Side-chain changes in a minibinder against RimI

The starting design is a helical minibinder of 76 residues, set against the bacterial ribosomal protein S18 acetylase RimI.

Target: MTIREATLQDAAAVAVLFDAYRIHYEQAPDLPGAEAFIADRIRNRESVIYLAEEGEELLGFVQLYPLFTSVGMQRAWVLNDLYVWEQYRNTGVGRALIDAAKALAQSTNAKWIMLQTHNDNVNAQALYEKTGFEKDDIYYYYYLSV

Starting design: SASAEQRATMRQFLDLYRSGQKKMALEYAMAIAKSSSGMSDDEAEQRREFFQEMADALRDAGDDELAEQALEAMDQ

This is the structural model for those sequences.
Amino acid sequence: MTIREATLQDAAAVAVLFDAYRIHYEQAPDLPGAEAFIADRIRNRESVIYLAEEGEELLGFVQLYPLFTSVGMQRAWVLNDLYVWEQYRNTGVGRALIDAAKALAQSTNAKWIMLQTHNDNVNAQALYEKTGFEKDDIYYYYYLSV
Amino acid sequence: SASAEQRATMRQFLDLYRSGQKKMALEYAMAIAKSSSGMSDDEAEQRREFFQEMADALRDAGDDELAEQALEAMDQ
């Protein structure tokens, strides 16, 4: 198994994983929309995407969005999407993708990687805790619909 | 009843299959099949109809085994 950064040539293949991820979160299937979204993120350098692969098979992906922490005047990252095909879960793929995200954060001198996960997603929570994430209970998130 | 986005997704799915990426096509179809929990009854029915269309298209392309694997996933 190899971890590599996706390029624009990978957009169609990443879109299949990304749309399956969206579908898991109860969105309608939309491969063309998923491909356009992924291609735009890569083309505009608005995310970094890592792929887990074995031979010619893609096993999963992680997408990180760049962020900053203003008080610290430092880079940060959002681990926004992590998805592994069901048959490859619990085989170390998710951990390998998170390790790539850690390496990115280290190489960019980032202060942290942050994420959010649903409070009932105990499997994702266990993976994040095992890989060194700490749950925060200090801050509120406020949303304004537009 | 199929949206333009569903028809375009079906076309792109079949291109995936025809390009030789059958494992990825199956995984994608299985993700659709298993995603009905937490949906309204109308949404679940639409998802089932779209998935049945995918299975029928695979049979028409001559991959009865892949279509059967996808339909078995629906029953889980």
């Amino acid at each position: 198994m190899t971890i590599r950064e996706a390029t624009l040539q990978d957009a169609a293949a990443v879109a299949v994983l990304f749309d399956a991820y969206r579908i898991h979160y109860e969105q309608a299937p939309d491969l063309p929309g998923a491909e356009a979204f992924i291609a735009d993120r890569i083309r505009n350098r608005e995310s970094v995407i890592y792929l887990a692969e074995e031979g010619e098979e893609l096993l999963g992906f992680v997408q990180l969005y760049p962020l900053f922490t203003s008080v610290g005047m430092q880079r940060a990252w959002v681990l926004n999407d992590l998805y592994v095909w069901e048959q490859y879960r619990n085989t170390g793929v998710g951990r390998a993708l998170i390790d790539a995200a850690k390496a990115l954060a280290q190489s960019t001198n980032a202060k942290w990687i942050m994420l959010q996960t649903h409070n009932d997603n105990v499997n994702a929570q266990a993976l994040y805790e095992k890989t060194g994430f700490e749950k925060d209970d200090i801050y509120y998130y406020y949303y304004l619909s537009v | 009843s199929a949206s333009a986005e569903q028809r375009a997704t079906m076309r792109q799915f079949l291109d995936l299959y025809r390009s030789g990426q059958k494992k990825m096509a199956l995984e994608y179809a299985m993700a659709i099949a298993k995603s009905s929990s937490g949906m309204s009854d109308d949404e679940a029915e639409q998802r089932r109809e779209f998935f049945q269309e995918m299975a029928d298209a695979l049979r028409d392309a001559g991959d009865d085994e892949l279509a059967e694997q996808a339909l078995e996933a629906m029953d889980q």

The binder's first helix lies on target L31 and P32. Its second sets M24 against target V16 and L58, and Y28 against target V16, D19, I23 and L31, with binder K23 and K34 forming salt bridges to target E57 and E86. All structures and binding changes here are computed, not measured. Each design is compared with the parent sequence, the best one up to that point.

Where A8L, E27L and Y28L are made, predicted affinity drops sharply. No reliable pose emerges. Leucine cannot form the hydrogen bonds that binder E27 and Y28 make to target Q87 and D19, a possible cause.

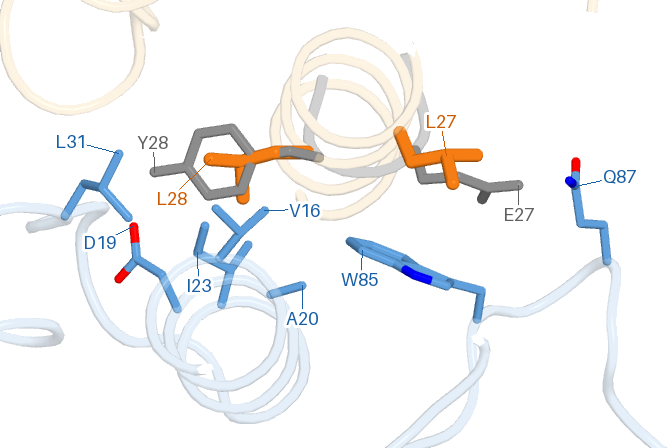
Y28L and E27L near target V16, D19, W85 and Q87, with old side chains gray, new ones orange and target residues blue. Throughout, dashed lines are the polar contacts of just the one model drawn; only those that persist from model to model count as bonds in the text.

When it comes to M24A and R47K, modelled binding gets worse. The pose is uncertain. Alanine probably cannot fill binder M24's place against target V16 and L58, while lysine may lose R47's hydrogen bond to the backbone of target Q27.

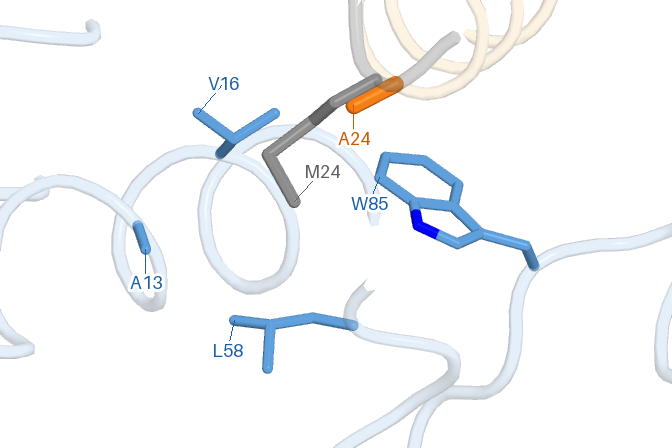
M24A beside target A13, V16, L58 and W85.

Together, Q12T, F13M and Y28R are predicted to destabilize the complex greatly. The binder has no dependable placement. Arginine brings charge to the largely nonpolar patch under binder Y28, and threonine may be too short for Q12's hydrogen bond to target E35.

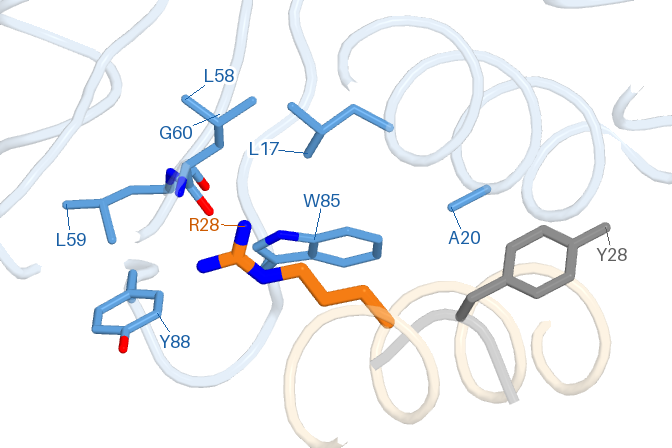
Y28R, overlaid on the parent pose, with target L17, A20, L58 and W85.

K23Y and M24I yield a binder expected to grip the target far less firmly. Its position is unresolved. Tyrosine gives up the salt bridge to target E57, and branched isoleucine may fit target V16 and L58 less well than flexible methionine.

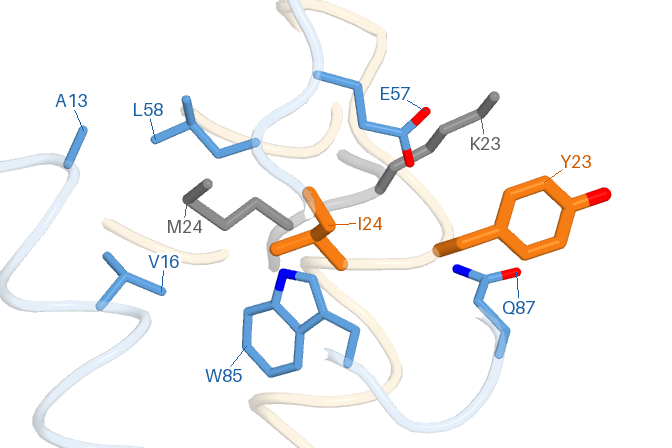
M24I and K23Y near target V16, E57, L58 and W85.

With T9R, Q12W and G38V in place, predicted binding is much weaker. No convincing pose is found. Binder T9 and Q12 both rest on target L31, where two much larger side chains may not fit.

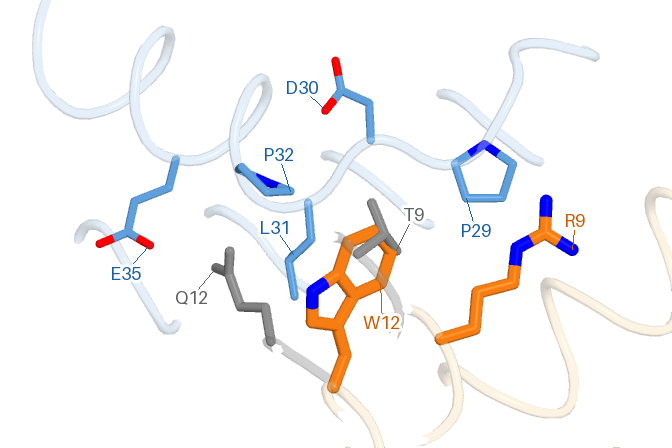
Q12W and T9R beside target D30, L31, P32 and E35.

Where T9I, E27I and Y28I are made, computed affinity falls steeply. The arrangement is again uncertain. These isoleucines remove side-chain groups that hydrogen-bond to target Q87, D19 and the L31 backbone, and nonpolar contact apparently does not compensate.

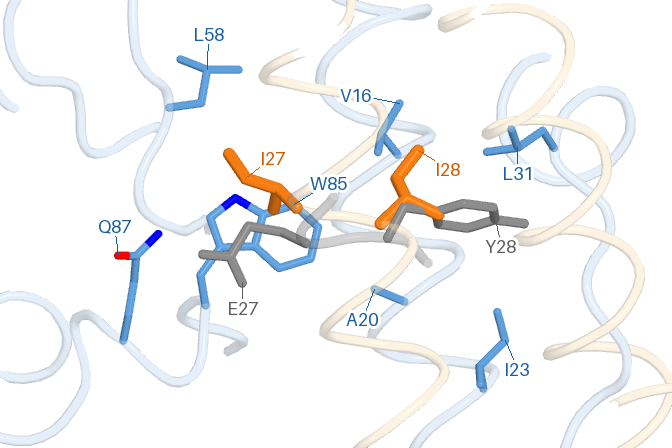
Y28I and E27I, overlaid on the parent pose, with target V16, I23, W85 and Q87.

For Q21Y, E27N and S35D, predicted binding gets better. Binder loop position 21, previously without a steady contact, now lays a ring on target A13. Binder N27 still touches target W85 and hydrogen-bonds to Q87, while binder D35 has no steady partner. Elsewhere, binder M24 reaches target W85 and binder T9 leaves target L31. The added packing may explain the gain, though no swap is tested alone. All three enter the parent sequence.

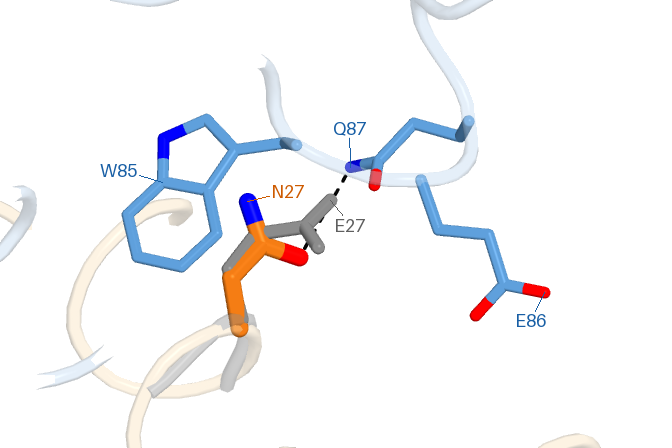
E27N beside target W85, E86 and Q87.

In the model, S19K, K23R and M24A strongly destabilize the complex. Binder R23 forms a salt bridge with target E57, and position 19 stays out of contact. Binder M24 had nestled against target A13, V16, L58 and W85, but alanine only grazes V16 and W85. That lost packing is the likeliest cause.

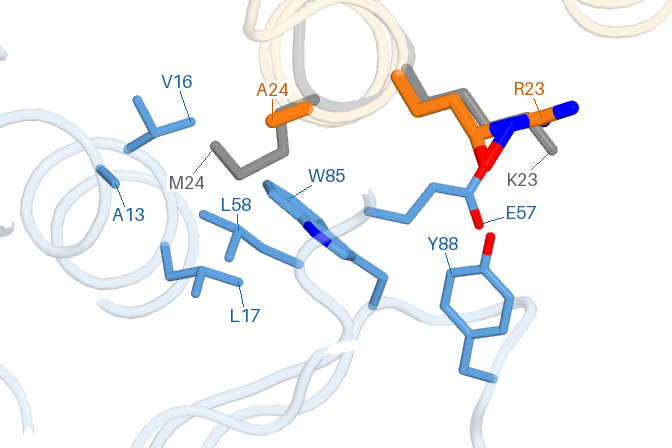
M24A and K23R near target V16, E57, L58 and W85.

L16R, Y21H and Y28N yield a binder with a far looser predicted grip. No pose is trustworthy. All three swaps put more polar groups on nonpolar surface, at target L31, A13 and V16 respectively, which plausibly costs packing.

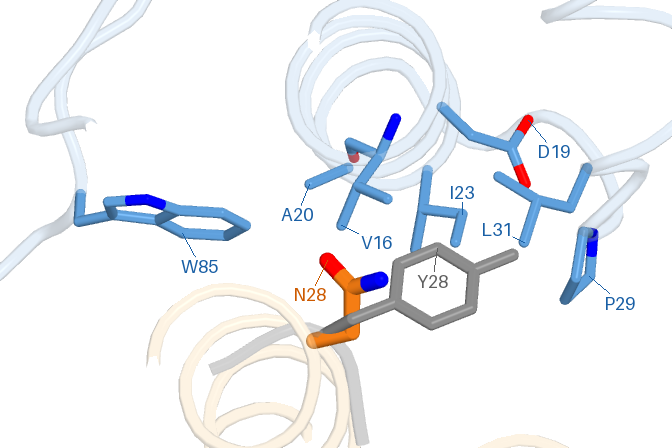
Y28N, overlaid on the parent pose, with target V16, D19, A20 and I23.

With Y21L, K23E and Y28E in place, modelled binding is much weaker than for the parent sequence. The placement is unclear, but the new glutamates would face target E57 and D19, so repulsion is a reasonable suspect.

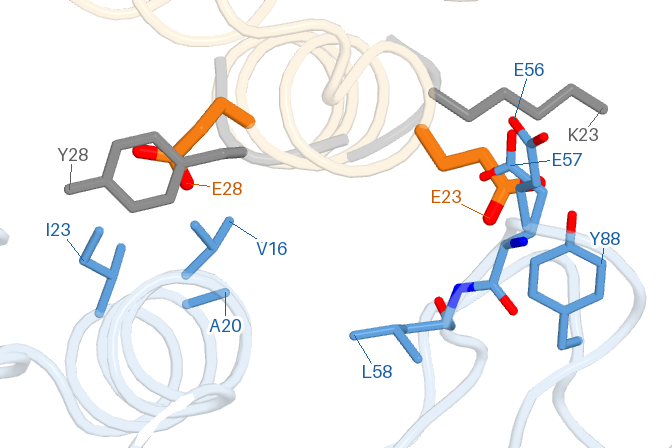
Y28E and K23E, overlaid on the parent pose, with target V16, I23 and E57.

Where K23Q and M24A are made, expected affinity drops markedly. The model settles on no firm pose. Glutamine removes the positive charge beside target E57, and alanine again probably leaves the hydrophobic patch around target V16 and L58 uncovered.

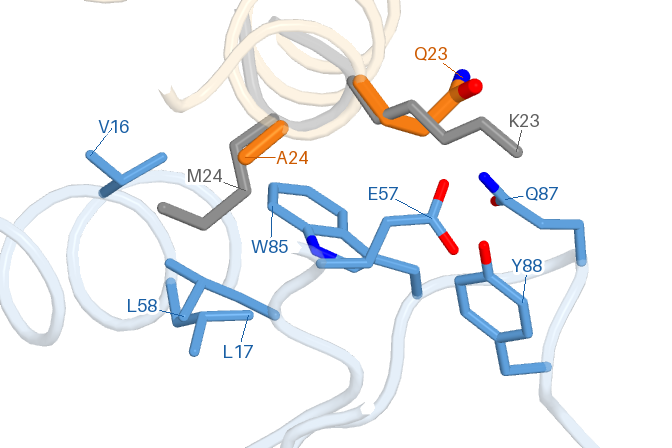
M24A and K23Q near target V16, E57, L58 and W85.

When it comes to N27P, A31P and D60E, computed binding gets far worse. No reliable pose results. Two prolines probably distort the binder's second helix, and one removes the side chain that hydrogen-bonds to target Q87. Binder D60 had no steady contact.

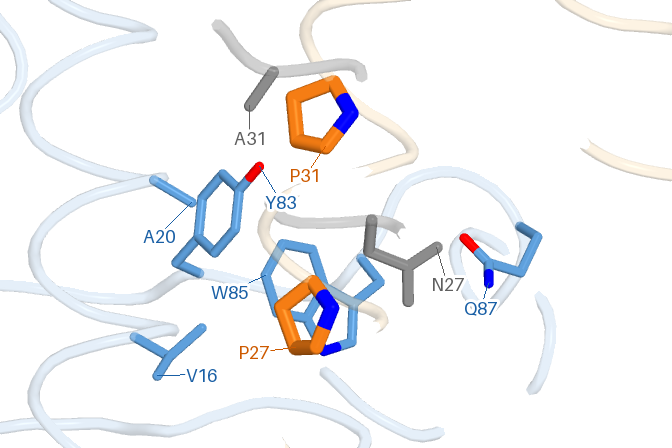
N27P and A31P, overlaid on the parent pose, with target A20, W85 and Q87.

The combination of E5L, Q12I and E49Q is predicted to stabilize the complex. Binder L5 gains a contact with target P32, and binder I12 covers both L31 and P32, where glutamine touched only L31. Binder Q49 stays off the interface. The pose shifts, bringing binder A8, T9 and F13 onto target P32, L31 and V16, while a few contacts lapse, including binder M24 with target W85. Nonpolar side chains seem to suit this leucine and proline surface. All three swaps join the parent sequence.

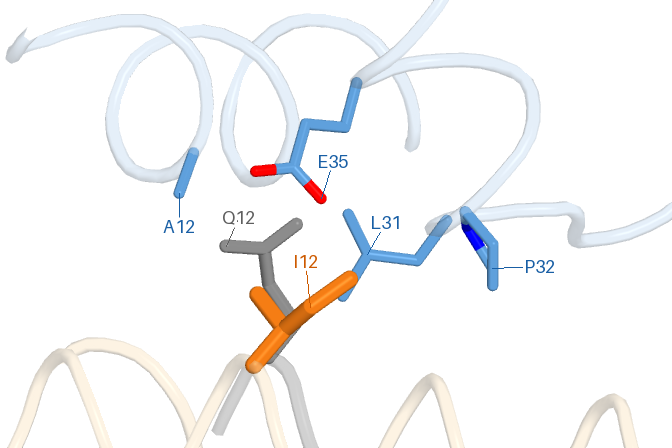
Q12I near target L31, P32 and E35, with the old binder overlaid on the new pose.

F13L and A29M yield a binder predicted to grip the target far more firmly. Binder L13 touches target V16 and L31 just as phenylalanine did, and binder M29 has no steady target contact. Binder L5 gains target D30 and binder M24 regains target W85, while binder A31 and I32 each lose a contact. These changes do not readily explain so large a gain. Both swaps are carried forward.

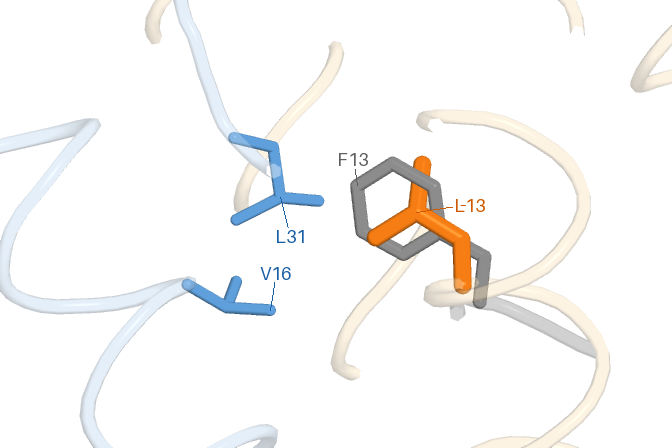
F13L beside target V16 and L31.

With T9S, M30R and S37T in place, predicted binding is about the same. Serine rests on target L31 as threonine did, suggesting that the methyl group matters little. Binder position 30 loses only a glancing contact with target Q87, and 37 remains unengaged. The parent sequence stands.

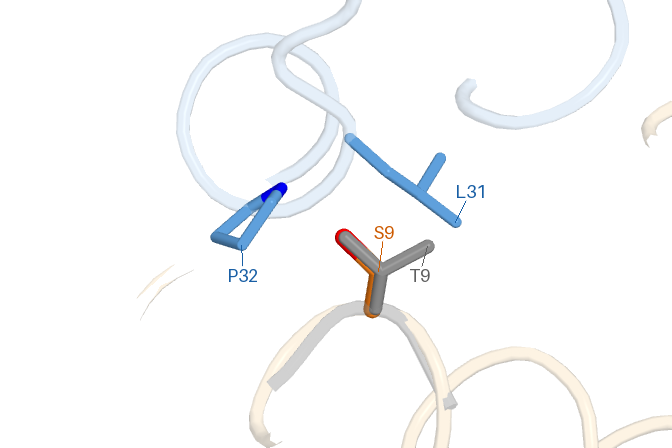
T9S beside target L31 and P32.

Where L16W, Y28K and K34Y are made, modelled affinity falls a long way. The pose is undetermined. Tryptophan may crowd target A12 and A13, binder position 34 loses the charge that pairs with target E86, and lysine at 28 cannot reproduce a ring's packing on target V16 and I23.

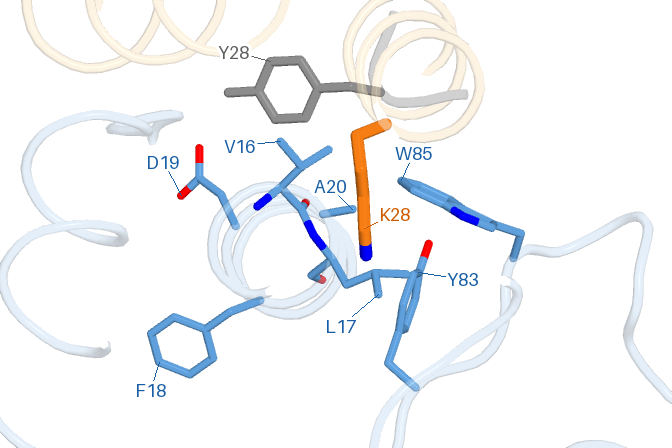
Y28K, overlaid on the parent pose, with target V16, D19 and A20.

For Y21Q and N27S, predicted binding gets much worse. In the parent sequence, binder Y21 now hydrogen-bonds to target R4 and lies against E56 and L58. Glutamine keeps L58 and bonds to the E56 backbone, but loses R4. Binder S27 retains both target W85 and Q87, so the missing tyrosine is the likelier cause, although binder L5 and L13 also lose contacts with target D30 and V16.

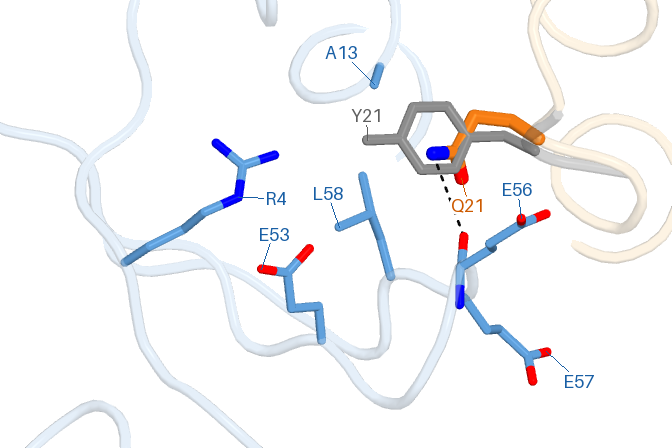
Y21Q near target R4, E56, E57 and L58.

The best design overall carries E5L, Q12I, F13L, Q21Y, E27N, A29M, S35D and E49Q. It is predicted to bind far better than the start, with a confidently modelled interface.

Final design: SASALQRATMRILLDLYRSGYKKMALNYMMAIAKDSSGMSDDEAEQRRQFFQEMADALRDAGDDELAEQALEAMDQ

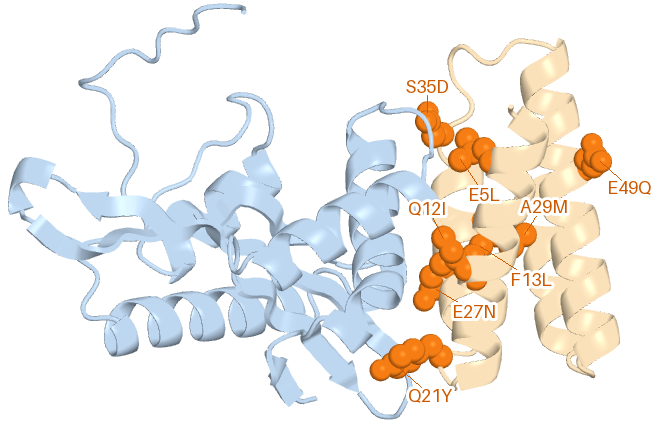
The final complex, with the target pale blue, the binder pale orange and side chains that differ from the start as orange spheres.

The predictions favor a nonpolar center with polar partners around it. At the center, binder M24 spreads a long hydrophobic side chain over target A13, V16, L58 and W85, and binder Y28 covers target V16 and I23 while hydrogen-bonding to D19. Every design replacing either fares worse, though always alongside other swaps. On the binder's first helix, aliphatic residues at 5, 12, 13 and 16 suit target P32, L31, V16, A12 and A13, with a small threonine or serine at 9.

Around this center, the model favors binder Y21 reaching target R4, a small polar residue such as asparagine at binder 27 for target Q87, and lysines at binder 23 and 34 opposite target E57 and E86. It argues against shrinking position 24, removing the ring at 28, facing the target's acidic residues with glutamates, crowding the first helix with tryptophan or arginine, and placing proline in the second helix.